User: A tryptophan lies at one end of a site on UDP-glucose 4-epimerase from Burkholderiaceae, where an exposed strand runs alongside a helix. I want to understand what an 88-residue minibinder needs there.

The target sequence, possibly one domain of the enzyme: MNLSGRVNEGNGNWSVTAKTHEAEGGFICQINVTARNLHGDFTHEFKDSHIFIAEQDAVLHGLREGMIWIDLEISRTIRV

The starting binder: HNITIEDLVELAFKGLQEFIEEYKEELKKLEPGEIPGTKTAIVEKNGKKIKLTLELIVRKTTVAVILTAYDENGNKIRQIEFYAPKPQ

A model of the two together, with the target as the first chain:
């Protein structure tokens, strides 16, 4: 199974995608974030090291981590 | 602000499972871009009403469910998508 998830902000200001990959005995997620800030659009990709038994949990975790990253990035961009 | 990611994941997974079972044979015949099913629900949380739409979308090699949340004024708040390879 290759479950993937995505969360889009309603006005299109950011998007988080989480894709699962099989790893030893479970699933890991690859996280892709796209967002708009004061300097334009950007894309950031990273991988979480947690291994989950259920594919759903990996996707949920990835989406949560991506949204946390966006919140931090937006806060940093607004603070000069 | 009252609908969590966990709530949306649960609804989307349930919707995906029901959709695949309901449309099992038709999924093999559908063309990319077709939307064979849509479900709508109103959810109330902390006194606010949120409209949820769940759409199944057929793509070239995948099927997707898209759950969209709208506020009381019809503004899109969040959209969640899950996708997986087409069943054979």
């Amino acid at each position: 199974m290759n479950l993937s998830g995505r969360v889009n902000e309603g006005n299109g200001n950011w998007s988080v995608t989480a894709k699962t990959h099989e790893a030893e005995g479970g699933f890991i997620c690859q996280i892709n974030v796209t967002a708009r800030n004061l300097h334009g659009d950007f894309t950031h990709e990273f991988k979480d090291s947690h291994i989950f038994i259920a594919e759903q949990d990996a996707v949920l975790h990835g989406l949560r981590e991506g949204m946390i990253w966006i919140d931090l990035e937006i806060s940093r961009t607004i603070r000069v | 602000h009252n609908i969590t990611i966990e709530d949306l994941v649960e609804l989307a997974f349930k919707g995906l499972q029901e959709f695949i079972e309901e449309y099992k044979e038709e999924l093999k015949k559908l063309e990319p871009g077709e939307i064979p099913g849509t479900k709508t629900a109103i959810v109330e949380k902390n006194g606010k009403k949120i409209k949820l739409t769940l759409e199944l979308i057929v793509r070239k090699t995948t099927v997707a469910v898209i759950l969209t949340a709208y506020d009381e004024n019809g503004n899109k708040i969040r959209q969640i998508e899950f996708y997986a390879p087409k069943p054979q």

Reply: The binder pairs its fourth strand with that target strand and lays its first helix against the target helix. All structures and binding effects here are computed, and none has been tested experimentally.

User: The first step is R78V, in the binder's pairing strand, where the arginine rests against that tryptophan, W14. Does predicted binding survive intact?

Reply: Yes, and it improves greatly, so this becomes the working design. V78 only grazes target V7, N8, E9 and G10, but binder F13 and F82 now reach target L60, and binder Y83 hydrogen-bonds to target R6. Valine favors strands, and replacing a long, charged side chain may let the whole interface settle.

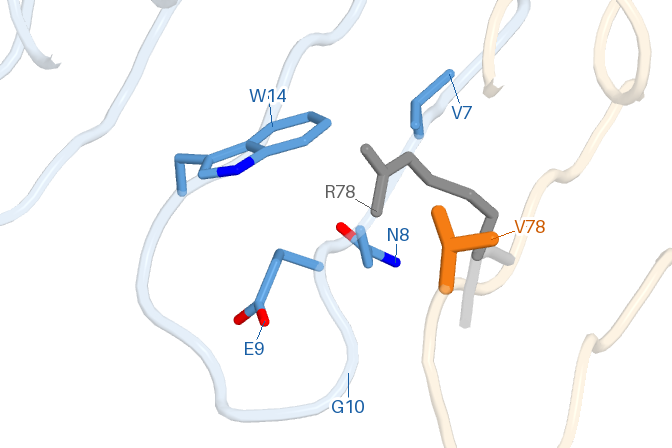
R78V near target V7, N8, E9, G10 and W14, with the old side chain gray, the new one orange and target residues blue. In every panel, a dashed line is a polar contact in that particular model; the text goes by what most predictions agree on, which may be fewer bonds.

User: Along that strand, Y83 packs against target S4, pairs with its backbone and bonds to R6. What is the expected affinity change for Y83E?

Reply: An increase, and the mutation is carried forward. E83 retains only the backbone hydrogen bond to S4, so contacts don't explain the gain. Shedding a bulky ring may help.

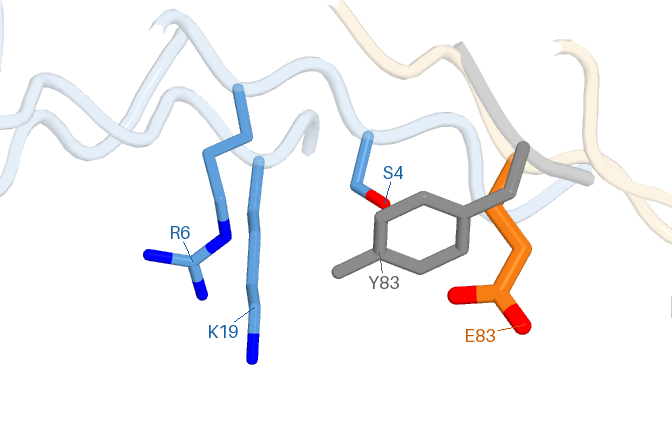
Y83E with target S4, R6 and K19.

User: In the binder helix, I5 contacts target W14 and M67, and L16 brushes L3. In a binder loop, K76 leans on target G10. What happens to binding with I5L+L16F+K76I?

Reply: It is predicted to stay put, so none is kept. L5 and I76 preserve the old contacts, F16 packs against L3, and binder V9 reaches target M67. Extra contact evidently need not bring a gain.

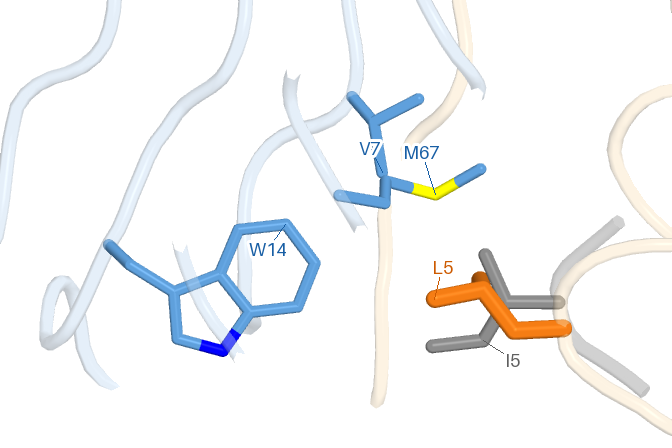
I5L with target V7, W14 and M67.

User: Is K76I alone, replacing the lysine beside target G10, likely to strengthen binding?

Reply: No, it is predicted to be neutral, and K76 stays. Isoleucine also rests on G10, suggesting that this contact needs no positive charge.

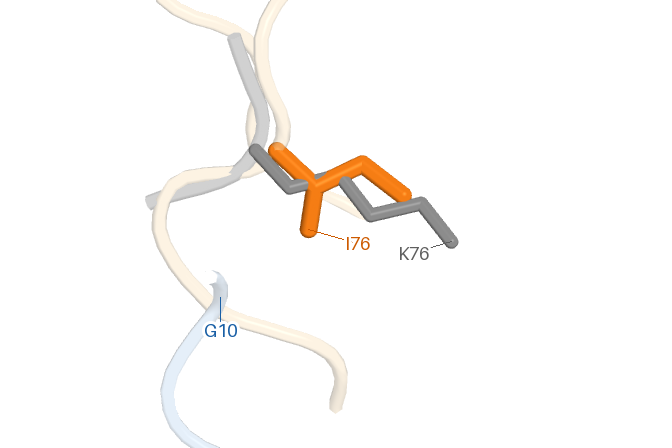
K76I with target G10.

User: With K76H at that same G10 contact, would the binder hold on more firmly?

Reply: No, about as firmly as before in the model, so the working design stands. Histidine only skims G10, which suggests that the packing itself contributes little.

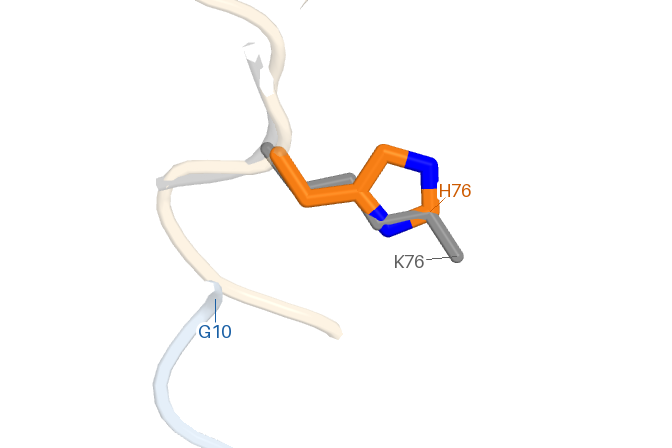
K76H with target G10.

User: Binder Q79 and E83 pair with the backbones of target N8 and S4, while F82 nestles against target G5, V59, L60 and L63. Does predicted binding survive Q79M+F82Q+E83R intact?

Reply: No, it weakens sharply, and the set is dropped. Both backbone bonds persist, but Q82 makes only glancing contact with S4, G5, V59 and L60. Binder V9 and E10 gain contacts on the target helix, while K76 loses G10. A polar amide replacing a ring in a hydrophobic pocket is the likeliest cause, though this step doesn't isolate it.

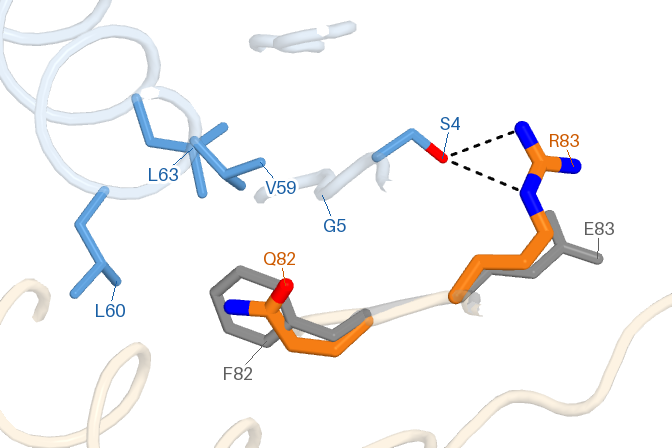
F82Q and E83R with target S4, G5, V59, L60 and L63.

User: E6, in the binder helix, lightly touches target R64 and M67. T53, in the binder's second strand, has no lasting target contact, and I77 pairs with the backbone of target G10. What is the expected affinity change for E6M+T53V+I77Y?

Reply: An increase, and all three join the working design. M6 packs against R64 and M67, V53 still makes no consistent contact, and Y77 keeps the backbone bond. Methionine plausibly suits M67 and the hydrocarbon stem of R64, but no single mutation can take the credit.

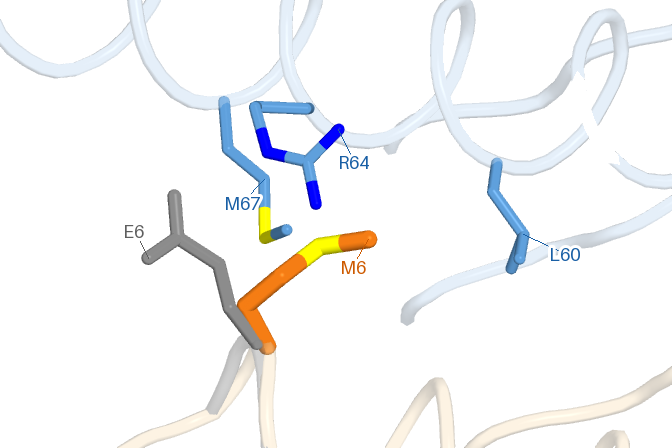
E6M with target L60, R64 and M67.

User: Binder Q79 holds target N8 backbone to backbone. What happens to binding in the Q79D variant?

Reply: It is expected to hold level, and Q79 stays. Aspartate keeps the pairing and adds a hydrogen bond and packing with N8, while binder E81 forms a salt bridge with target R6. Such polar contacts may only repay the cost of displacing water.

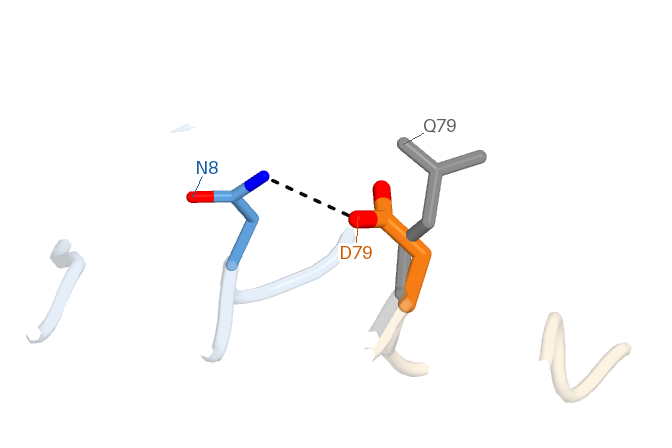
Q79D with target N8.

User: Is K76S, shortening the loop lysine that lies on target G10, likely to strengthen binding?

Reply: No, the prediction is neutral, so it isn't adopted. Serine hardly reaches G10, again suggesting that this side chain matters little.

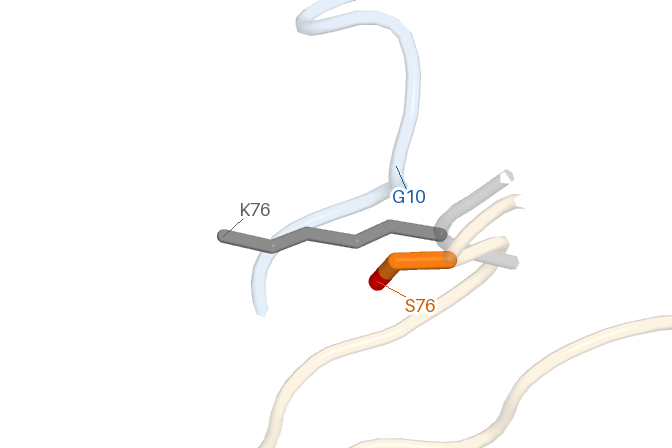
K76S with target G10.

User: Binder E83 shares a backbone hydrogen bond with target S4. Would E83T give a firmer hold?

Reply: No, the modelled hold is about the same, and E83 remains. Threonine keeps the bond. The earlier gain here therefore probably owes more to losing tyrosine than to adding negative charge.

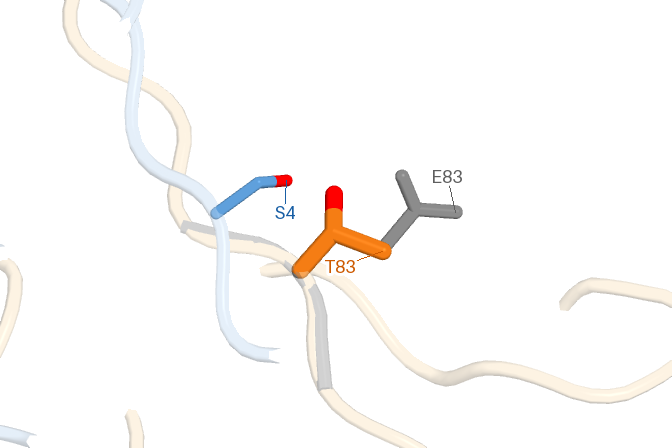
E83T with target S4.

User: Binder Y77 pairs with the backbone of target G10. Does predicted binding survive Y77Q?

Reply: Yes, intact, though with no gain, so Y77 stays. Glutamine makes the same bond. The ring seems dispensable, which points toward E6M or T53V as the source of their shared improvement.

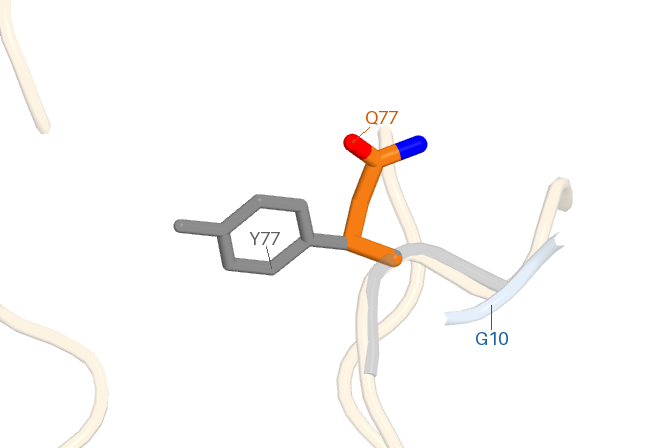
Y77Q with target G10.

User: Binder M6 lies against target R64 and M67, K76 against G10, and F82 against G5, V59, L60 and L63. What is the expected affinity change for M6H+K76H+F82M?

Reply: A decrease, so the working design is unchanged. H6 keeps R64 but loses M67, H76 grazes G10, and M82 sits loosely in the pocket. Since K76H alone is neutral, poorer hydrophobic packing at 6, 82 or both is the probable cause.

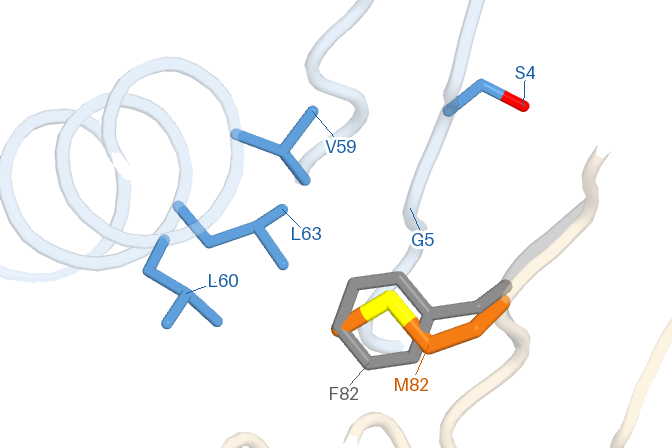
F82M with target S4, G5, V59, L60 and L63.

User: F13, in the binder helix, contacts target L3 and Q56. Binder E81 pairs with target R6, and F82 occupies its pocket. What happens to binding with F13A+E81R+F82Q?

Reply: It is predicted to fall steeply, and none is kept. A13 scarcely meets Q56 and L60, R81 pairs with target S4 instead of R6, and Q82 leaves the pocket for L3. The strand appears to slip out of register, perhaps because both aromatic anchors are gone, although arginine could also repel R6.

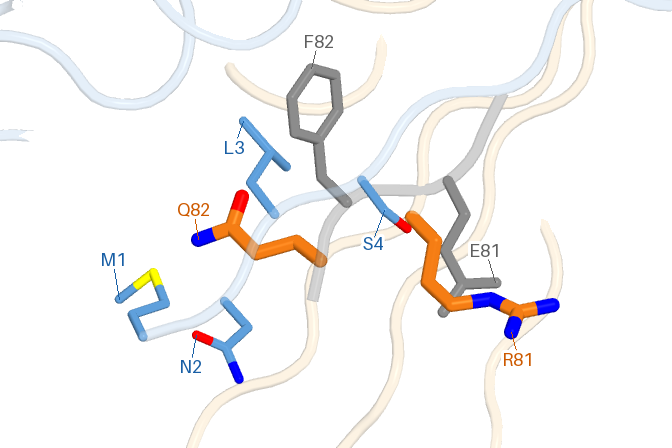
F82Q and E81R with target M1, N2, L3 and S4, the old binder overlaid on the new pose.

User: Is E81S alone, at the position paired with target R6, likely to strengthen binding?

Reply: No, it is computed to be neutral, and E81 stays. Serine maintains the backbone bond, so the glutamate side chain appears optional.

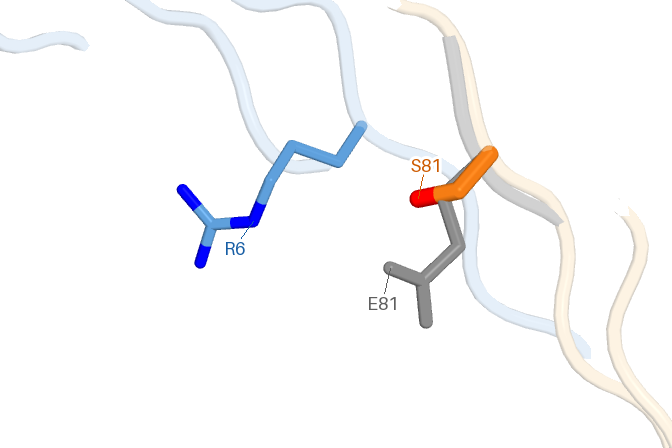
E81S with target R6.

User: Binder I5 touches target W14 and M67, while E81 and E83 pair with target R6 and S4. With I5L+E81A+E83R, would the binder hold on more firmly?

Reply: No, less firmly by prediction, so these are set aside. All those contacts persist, and binder F13 gains target L60, so contacts don't explain the loss. Removing two negative charges and adding a positive one near R6 may be unfavorable.

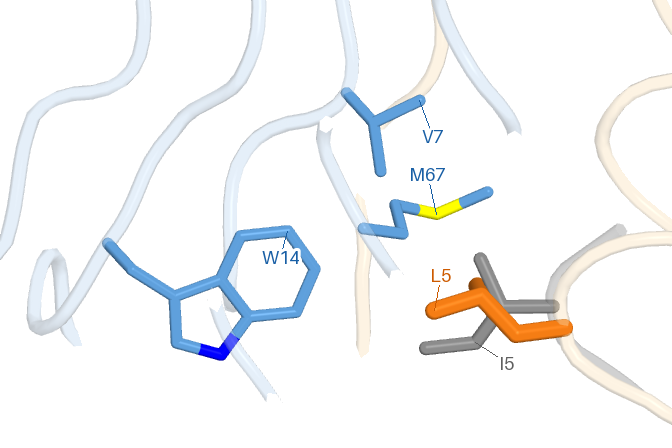
I5L with target V7, W14 and M67.

User: Binder I80 rests on target V7, with I5 on W14 and M67 and E83 paired to S4. Does predicted binding survive I5Y+I80Y+E83T intact?

Reply: No, it weakens greatly, and the working design stands. Each new residue keeps the same partners. E83T alone is neutral, so suspicion falls on the tyrosines, either of which may be too bulky or polar for this hydrophobic patch.

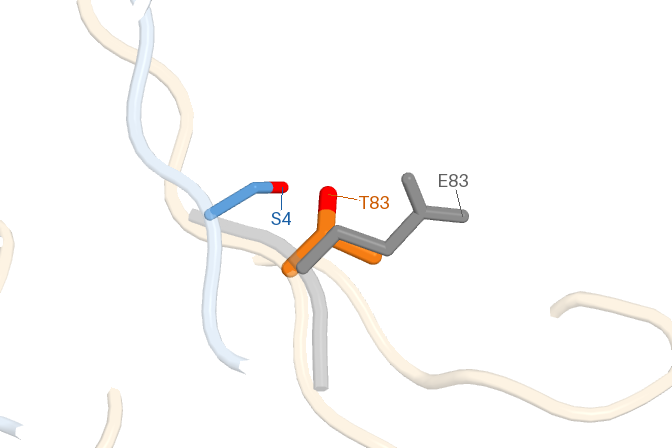
E83T with target S4.

User: Binder F13 packs against target L3 and Q56, L16 just reaches L3, and Y77 pairs with G10. What is the expected affinity change for F13Y+L16F+Y77I?

Reply: None to speak of, so these aren't carried forward. Y13 retains both partners, F16 only brushes L3, and I77 keeps the backbone bond. Position 13 seems to accept either ring, perhaps because a hydroxyl is comfortable near polar Q56.

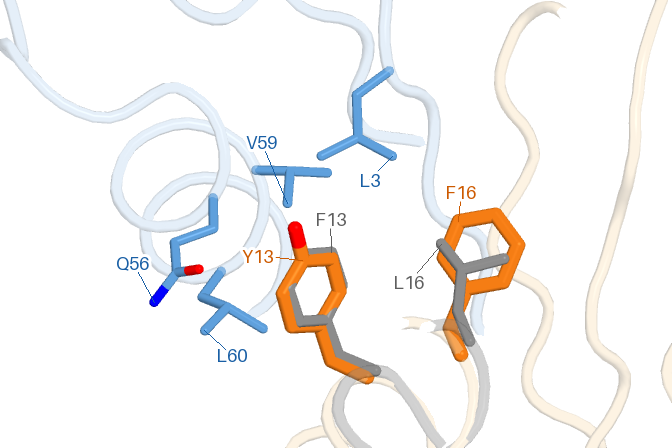
F13Y and L16F with target L3, Q56, V59 and L60.

User: Which design comes out best overall?

Reply: The one carrying E6M+T53V+I77Y+R78V+Y83E, which is predicted to bind far better than the start. Its confidently modelled interface also includes a salt bridge from binder E10 to target R64 and a hydrogen bond from binder Q17 to target Q56.

Its sequence: HNITIMDLVELAFKGLQEFIEEYKEELKKLEPGEIPGTKTAIVEKNGKKIKLVLELIVRKTTVAVILTAYDENGNKYVQIEFEAPKPQ

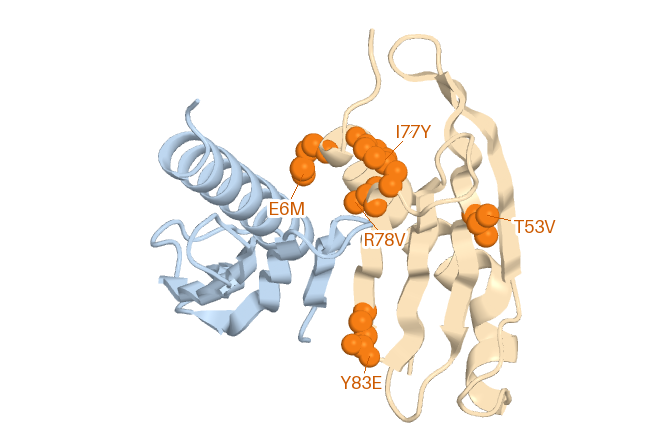
The whole final complex, with the target pale blue, the binder pale orange and side chains that differ from the start as orange spheres.

User: What does this target want from a binder?

Reply: The predictions favor a paired strand backed by hydrophobic packing. Binder positions 77, 79, 81 and 83 bond to the backbones of target G10, N8, R6 and S4. Each accepts more than one side chain, as does loop position 76, although 83 does better with glutamate or threonine than tyrosine. At 78, compact valine is strongly preferred to arginine.

For packing, they favor phenylalanine at 82 against target G5, V59, L60 and L63, and an aromatic ring at 13 against L3 and Q56. Aliphatic side chains suit 5, against W14 and M67, and 80, against V7, while methionine suits 6, against R64 and M67. These preferences are less certain because they come from combined mutations. With the same caution, the things to avoid are a polar or flexible replacement at 82, alanine at 13, tyrosines at 5 and 80, and a shift toward positive charge at 81 and 83 near target R6.